Side-chain replacements in an antibody Fv modelled against a Tanacetum Gag-Pol polyprotein

The most distinctive residue of this site was a helical glutamine, which the starting antibody surrounded with aromatic, aliphatic and polar side chains. It belonged to the Gag-Pol polyprotein of Tanacetum cinerariifolium, of which this sequence may be a single domain.

Target: MEASSKDRPPMLAPGNYVQWKSRIKRYIDNKPNHELIHYCLENPPYELGWKDKEVPTSEGSLVTKTERVNETYKNVSQDIRDQLNAEAEAVQIILTRIDNDIYSTVDACPNACEMWKAIERLK

Starting Fv: VH: QVQLVQSGAEVKKPGSSVKVSCKASGGNFLGAYIHWVRQAPGQGLEWIGRIFLGIGNTNYNQKFKGRATITADKSTSTAYMELSSLRSEDTAVYYCARGDDKKRSLLAYWGQGTLVTVSS VL: QIQLTQSPSSLSASVGDRVTITCSASSSVNNIYWYQQKPGKAPKAWIYYTNKLQSGVPSRFSGSGSGTDYTLTISSLQPEDFATYYCQQHDYYGATFGGGTKVEIK

Backbone model:
Amino acid sequence: MEASSKDRPPMLAPGNYVQWKSRIKRYIDNKPNHELIHYCLENPPYELGWKDKEVPTSEGSLVTKTERVNETYKNVSQDIRDQLNAEAEAVQIILTRIDNDIYSTVDACPNACEMWKAIERLK
Amino acid sequence: QVQLVQSGAEVKKPGSSVKVSCKASGGNFLGAYIHWVRQAPGQGLEWIGRIFLGIGNTNYNQKFKGRATITADKSTSTAYMELSSLRSEDTAVYYCARGDDKKRSLLAYWGQGTLVTVSS
Amino acid sequence: QIQLTQSPSSLSASVGDRVTITCSASSSVNNIYWYQQKPGKAPKAWIYYTNKLQSGVPSRFSGSGSGTDYTLTISSLQPEDFATYYCQQHDYYGATFGGGTKVEIK
Repeated sequence: MEASSKDRPPMLAPGNYVQWKSRIKRYIDNKPNHELIHYCLENPPYELGWKDKEVPTSEGSLVTKTERVNETYKNVSQDIRDQLNAEAEAVQIILTRIDNDIYSTVDACPNACEMWKAIERLK
Repeated sequence: QVQLVQSGAEVKKPGSSVKVSCKASGGNFLGAYIHWVRQAPGQGLEWIGRIFLGIGNTNYNQKFKGRATITADKSTSTAYMELSSLRSEDTAVYYCARGDDKKRSLLAYWGQGTLVTVSS
Repeated sequence: QIQLTQSPSSLSASVGDRVTITCSASSSVNNIYWYQQKPGKAPKAWIYYTNKLQSGVPSRFSGSGSGTDYTLTISSLQPEDFATYYCQQHDYYGATFGGGTKVEIK
């Protein structure tokens, strides 16, 4: 469900990079999670994966052991989910506002921070 | 390891709908597209559409607009493709595929396929 | 949007032959991706970014091209190369597959 928005940033084109960048940042400023989205443009994201977790050796024990847990979106903290959601949003904001001539180059970047840097280098 | 596991084969009557699921495991699935591709017996690959899982944005092959609906559930890492108004020509194996984390345009991971048979 | 035309639609060749498959785009694209599919199996990613081999792909395979014209070449055909090969492009609007080229060993 995507309603039209008068405030959507323009498509990136020759000669409009500064305006495009400014409009992207302004568009982000209107989001409830704008601080996290801005953070994702400048910093690499949290990576889900196999993590070592300290767990009690028995119920109620203060003695722990390390177990490998495969993190999923569902089993991580809300703070981590918020970061993952902001990263996904940042990626989509960028990918929906670039033209086809650089799309494959930007799409190859592993995260929004690298996309942001790659666009700056290309334009 | 990224794995895509699809729901089982379906037999459907003309005019009905089918909904195929694709459960992804491993990796940062929110930052990837899941694509749906079908292959009729003896035919080539036909792209149906894609969804960006973290946001839910979709793109469709124009041929399937109005009949195909692609959705996702972030909490279960599952994408769905629903095809309505089925015809015998929709008999095919339906695949989901996911882009590589660093080469998103490359469909690096494929589900096992789901045979949908449409017959009276 | 972009249509990909593969040629030939099928071919038969002998072990050891050099085989070339073409993929022509209706308008310029930046990269072509290739997939190998054997009967009854899902496609496998084979070549990405036009000329880079996916892990595990034998060095007898190569890709080349630019603009609208792209090729997949097998320098010395082997019996295990019997398969159908698909080209694909991916852009802002989505993905497009070529019609496939079936390679048969004599």

Every structure and outcome here was computed, and none came from an experiment. Numbering is sequential along each chain, not by an antibody scheme. Binder residues carry VH or VL, and the rest, such as that glutamine, Gln92, are the target's. Each variant was compared with the parent sequence, meaning the best design up to that point.

After VH F52H and VL Y49M, predicted affinity was far lower. VH Phe52 in CDR-H2 had rested against Ala88, Val91 and Gln92, and VL Tyr49 in CDR-L2 against Ala108. A more polar histidine may suit that largely nonpolar helix face poorly, but the variant could not be placed reliably, and neither replacement could be blamed alone.

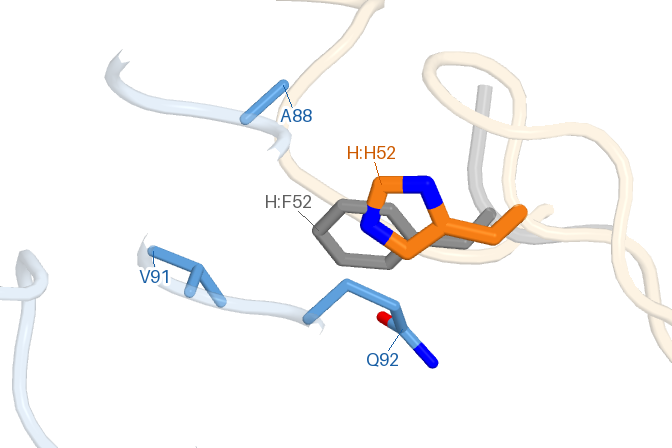
VH F52H beside Ala88, Val91 and Gln92, with the old side chain gray, the new one orange and target residues blue. These views use one predicted model apiece and draw its polar contacts as dashes; the text follows the consensus of the predictions, so the two can differ.

When the binder was edited by VH L30F, I55L and R104L with VL D91R, it was predicted to bind much less strongly. In the parent sequence, VH Leu30 met Tyr73 and Leu84, VH Ile55 lay along the Gln92 helix, and VL Asp91 touched Asn100. VH Arg104 in CDR-H3 donated hydrogen bonds to the backbone of Asp107, Cys109 and Pro110, which a leucine side chain cannot do. Again no trustworthy complex emerged to show the new contacts.

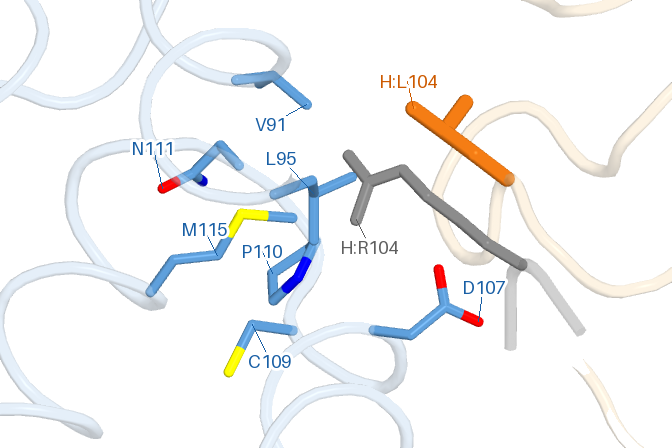
VH R104L with nearby target residues, including Asp107, Cys109 and Pro110.

The predicted affinity of the VH L30I, G31L and K102G variant came out ahead of the parent sequence. In CDR-H1, VH Ile30 kept Tyr73 and Leu84, while VH Leu31 reached Glu87 and Ala88, where glycine had made no lasting contact. VH residue 102 stayed marginal, and VH Arg104 lost its bond to Asp107. The added packing was the likeliest benefit, and all three replacements were carried forward.

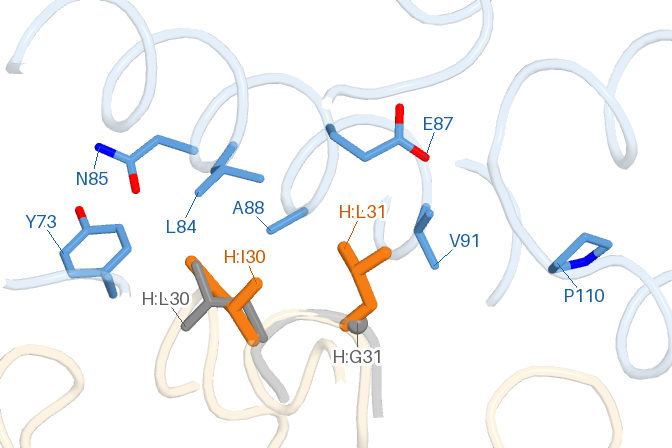
VH L30I and G31L near Tyr73, Leu84, Glu87 and Ala88.

For this binder, VH I30D, L31G and I55V greatly hindered predicted binding. VH Asp30 kept Tyr73 but lost Leu84, VH Gly31 gave up Glu87 and Ala88, and the shorter VH Val55 no longer reached Ala88. Stripping nonpolar cover from this helix while putting a charge beside it probably explained the loss.

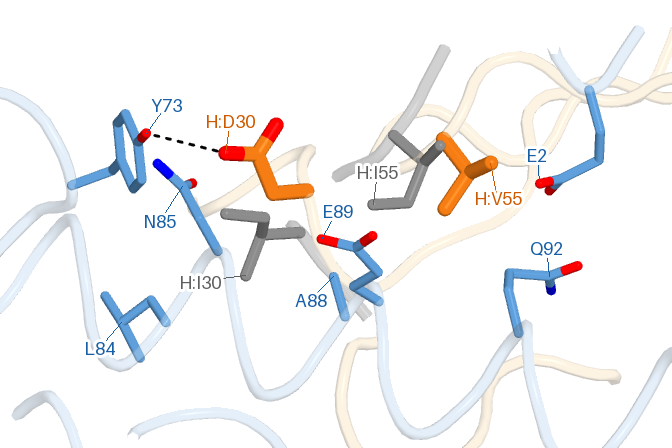
VH I55V and I30D with Tyr73, Leu84, Ala88, Glu89 and Gln92.

The VH K103N plus VL N31I variant was a keeper, predicted to bind better, and became the parent sequence. VH Asn103 in CDR-H3 settled against Ala108, whereas lysine had only grazed Asp107. VL Ile31 in CDR-L1 exchanged a hydrogen bond to Ser104 for packing against it. Hydrogen bonds also shifted elsewhere, with VH Tyr33 gaining one to Tyr103 and VL Asn30 losing one to Asn100, so the benefit may have come from a broader adjustment of fit.

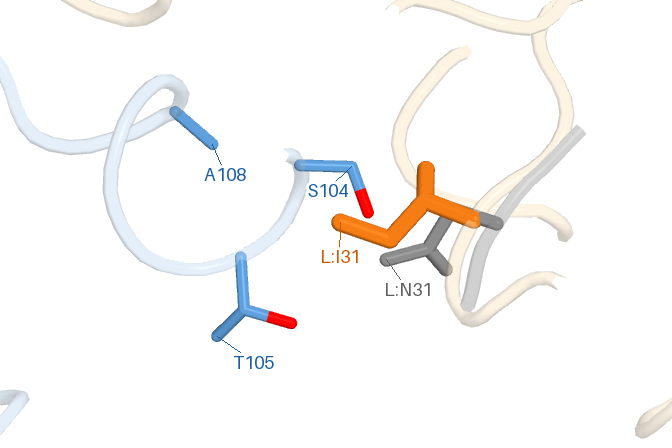
VL N31I near Ser104, Thr105 and Ala108, with the old binder laid onto the new pose.

After VH N28S with VL H90N and Y93L, modelled affinity was lower. VH Asn28 in CDR-H1 had bonded to the backbone of Tyr46 and Leu48, and serine held neither. In CDR-L3, VL Asn90 contacted Tyr103 and Ser104 but lacked the histidine's hydrogen bond to Asp107, and VL Leu93 let go of Asn100. Any of these losses could have contributed.

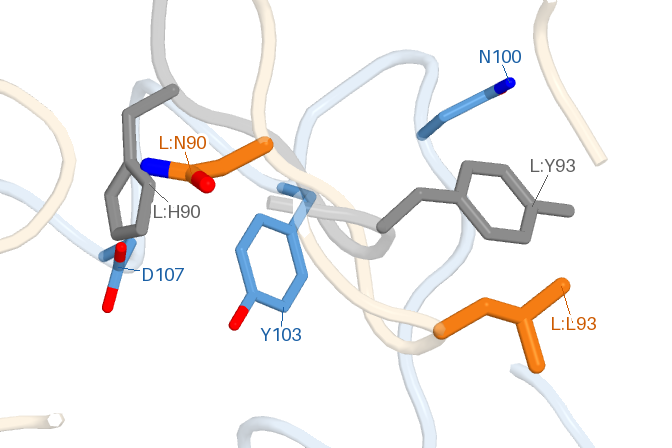
VL H90N and Y93L with Asn100, Tyr103 and Asp107.

Edited by VH N28S, I30F and L107F with VL H90N, the binder was expected to bind less strongly. VH Phe30 kept the isoleucine's partners, and VH residue 107 made no steady contact in either form. The bonds from VH Asn28 and VL His90 vanished again, which cast suspicion on the two repeated replacements without separating them.

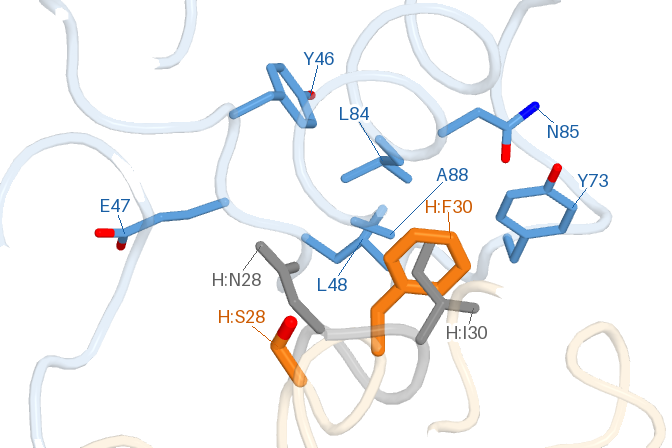
VH I30F and N28S near Tyr46, Leu48, Tyr73 and Leu84.

Set against the parent sequence, the VH L31T, R50K, F52P and S105D variant came out far behind in predicted affinity. VH Thr31 lost Glu87 and Ala88, and VH Pro52 kept only Gln92 of the ring's partners. VH Lys50, like the arginine, merely brushed Tyr103. In CDR-H3, VH Asp105 put a negative charge next to Asp107, where serine had made a hydrogen bond, so repulsion probably compounded the lost packing.

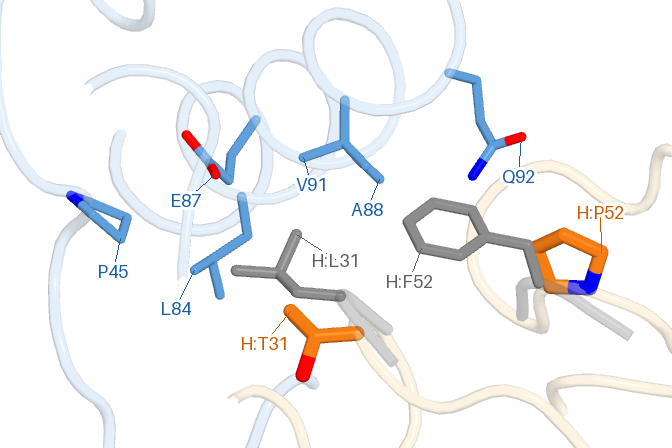
VH F52P and L31T with Glu87, Ala88, Val91 and Gln92.

For this binder, VH N28T, F29N and D101S with VL Y49L helped predicted binding, and all four were carried forward. VH Thr28 lost the Tyr46 bond but held Leu48 and added packing against Leu84, plausibly because threonine offers a methyl group as well as a hydroxyl. VH residue 29 stayed off the target, VH residue 101 only skimmed Pro110, and VL Leu49 touched Ala108 less than tyrosine had. No single replacement could be credited.

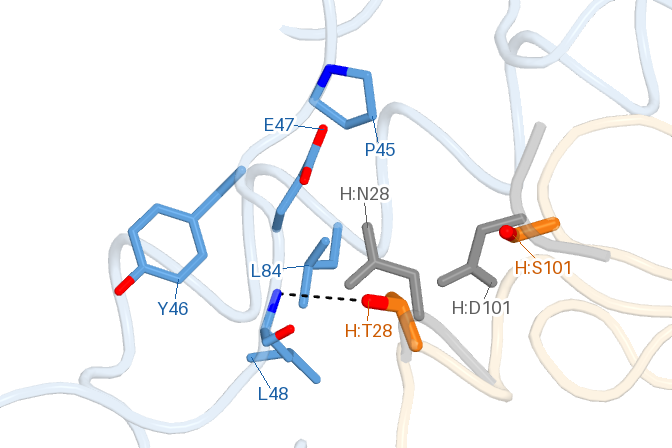
VH N28T and D101S, with target residues including Tyr46, Leu48 and Leu84.

The VH G27S, T28K, L31A and R104M variant brought no predicted gain or loss and was not adopted. VH Ser27 stayed peripheral, VH Lys28 held Leu48 through a main-chain hydrogen bond, and VH Ala31 still met Glu87 and Ala88. VH Met104 lost the arginine's bonds to Cys109 and Pro110 but lay against Val91 and Met115, suggesting that nonpolar packing could compensate there.

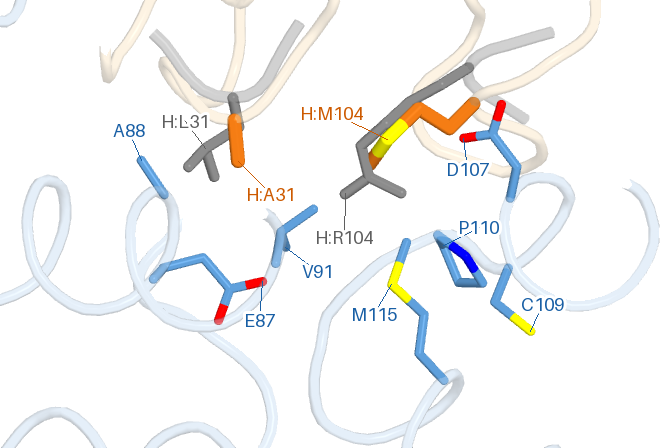
VH R104M and L31A with Glu87, Ala88, Val91, Pro110 and Met115.

After VH I55S and N57E in CDR-H2, computed affinity was lower. VH Glu57 kept the asparagine's contacts with Gln92, but VH Ser55 lost Ala88 and Glu89 and scarcely reached Gln92. The framework hydrogen bond from VH Lys74 to Asn85 also disappeared. Lost packing seemed the simplest explanation, although the added charge could have mattered too.

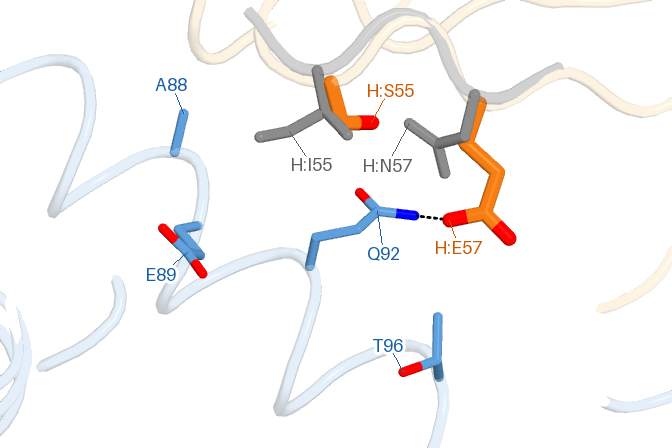
VH N57E and I55S near Ala88, Glu89, Gln92 and Thr96.

With VH L31H, F52H, N57L and R104K, the binder was predicted to bind far less strongly. VH His31 traded Ala88 for Leu84, VH His52 lost Val91 and Gln92, and VH Leu57 could not hydrogen-bond to Gln92. VH Lys104 still bonded to the target backbone, at Asp107 and Cys109. A loosened hold around Gln92 was a plausible cause, consistent with the earlier variant containing VH F52H.

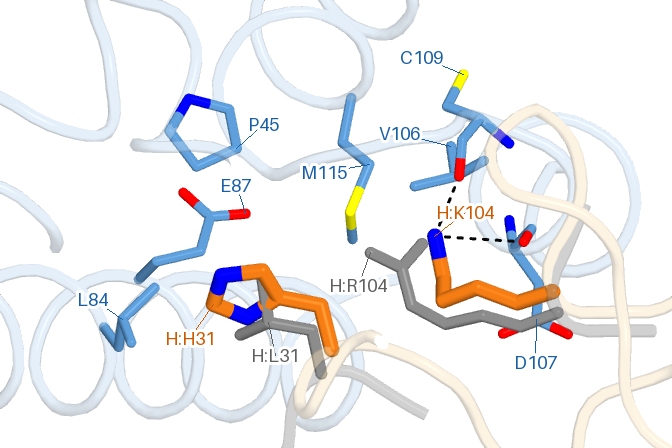
VH R104K and L31H with Pro45, Leu84, Glu87, Asp107 and Cys109.

The modelled affinity of the VH G54A plus VL H90F variant came out far behind that of the parent sequence. VH Ala54 in CDR-H2 hardly touched Ala88, just like glycine. VL Phe90 leaned on Tyr103 but had no polar group for Asp107, so that hydrogen bond was lost. VH Thr28 and VH Ile30 also slipped off Leu84.

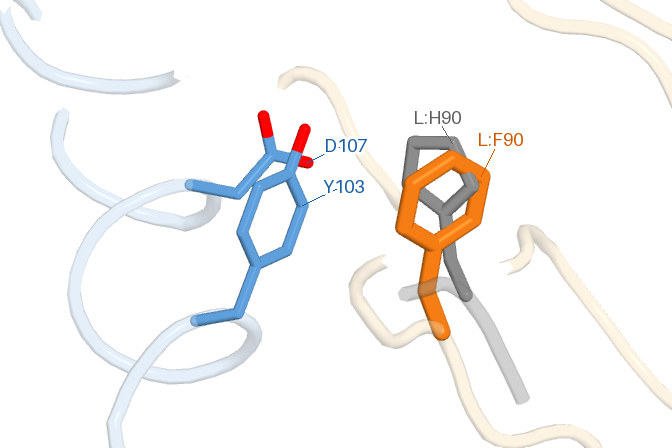
VL H90F beside Tyr103 and Asp107.

For this binder, VH G54A with VH D100G was neutral for predicted binding, and the parent sequence stayed. VH Ala54 again only grazed Ala88, and VH residue 100 in CDR-H3 had no stable contact before or after. This pointed to VL H90F as the main problem in the preceding variant. Both variants lost the bond from VH Tyr33 to Gln92, so that bond alone seemed dispensable.

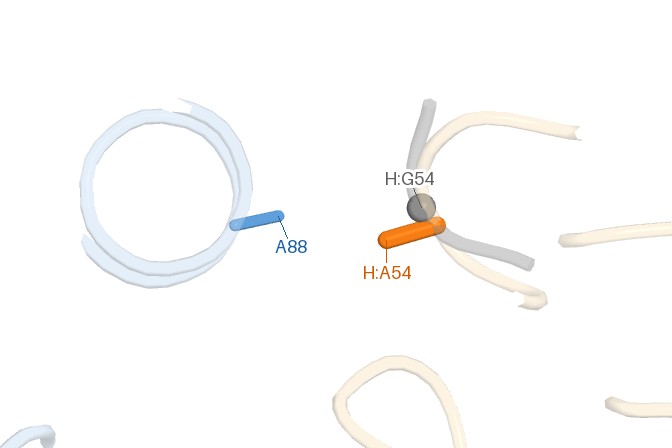
VH G54A beside Ala88.

The variant with VH G54I and VL N30Y, Y92E and Y93S was one to drop, predicted to bind far worse. VH Ile54 reached Tyr73, Leu84 and Ala88, but VH Thr28 and VH Ile30 lost Leu84, perhaps crowded out. VL Tyr30 packed against Asp101 instead of bonding to its backbone. In CDR-L3, VL Glu92 lost Thr96 and brought negative charge to an already acidic region, while VL Ser93 lost Asn100.

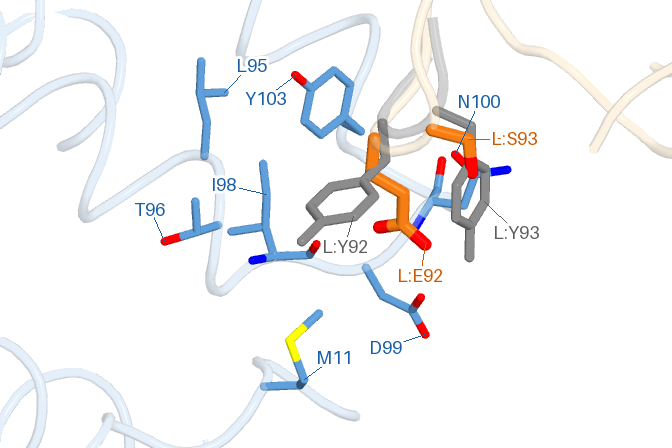
VL Y92E and Y93S with target residues including Thr96, Asn100 and Tyr103.

The best design overall carried VH N28T, F29N, L30I, G31L, D101S, K102G and K103N with VL N31I and Y49L. It was predicted to bind far better than the start, with a confidently modelled interface.

Final Fv: VH: QVQLVQSGAEVKKPGSSVKVSCKASGGTNILAYIHWVRQAPGQGLEWIGRIFLGIGNTNYNQKFKGRATITADKSTSTAYMELSSLRSEDTAVYYCARGDSGNRSLLAYWGQGTLVTVSS VL: QIQLTQSPSSLSASVGDRVTITCSASSSVNIIYWYQQKPGKAPKAWIYLTNKLQSGVPSRFSGSGSGTDYTLTISSLQPEDFATYYCQQHDYYGATFGGGTKVEIK

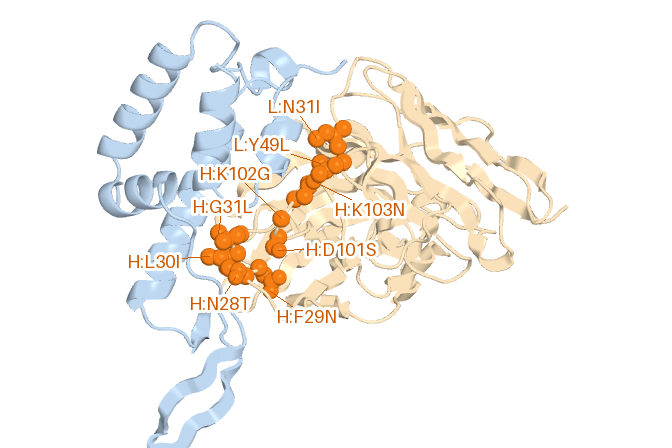
The whole final complex, with the target pale blue, the binder pale orange and side chains that differ from the start as orange spheres.

Because replacements always came in groups, the preferences at single positions remained inferences. The predictions favored nonpolar cover over Tyr73 and the helix from Leu84 to Gln92, supplied by VH Ile30, VH Leu31, VH Phe52 and VH Ile55, with alanine apparently tolerated at VH position 31. Around that patch they favored hydrogen-bonding partners: VH Thr28 for the Leu48 backbone, VH Asn57 for Gln92, and VH Ser105 and VL His90 for Asp107. VH position 104 appeared to accept either arginine's backbone bonds or methionine's packing. VH Asn103 and VL Ile31 together suited Ala108 and Ser104, and the CDR-L3 tyrosines covered the area around Asn100. The predictions went against variants that removed the phenyl ring at VH position 52, shortened VH Ile55, replaced VL His90, put bulk at VH position 54, or placed an acid beside Leu84 or Asp107.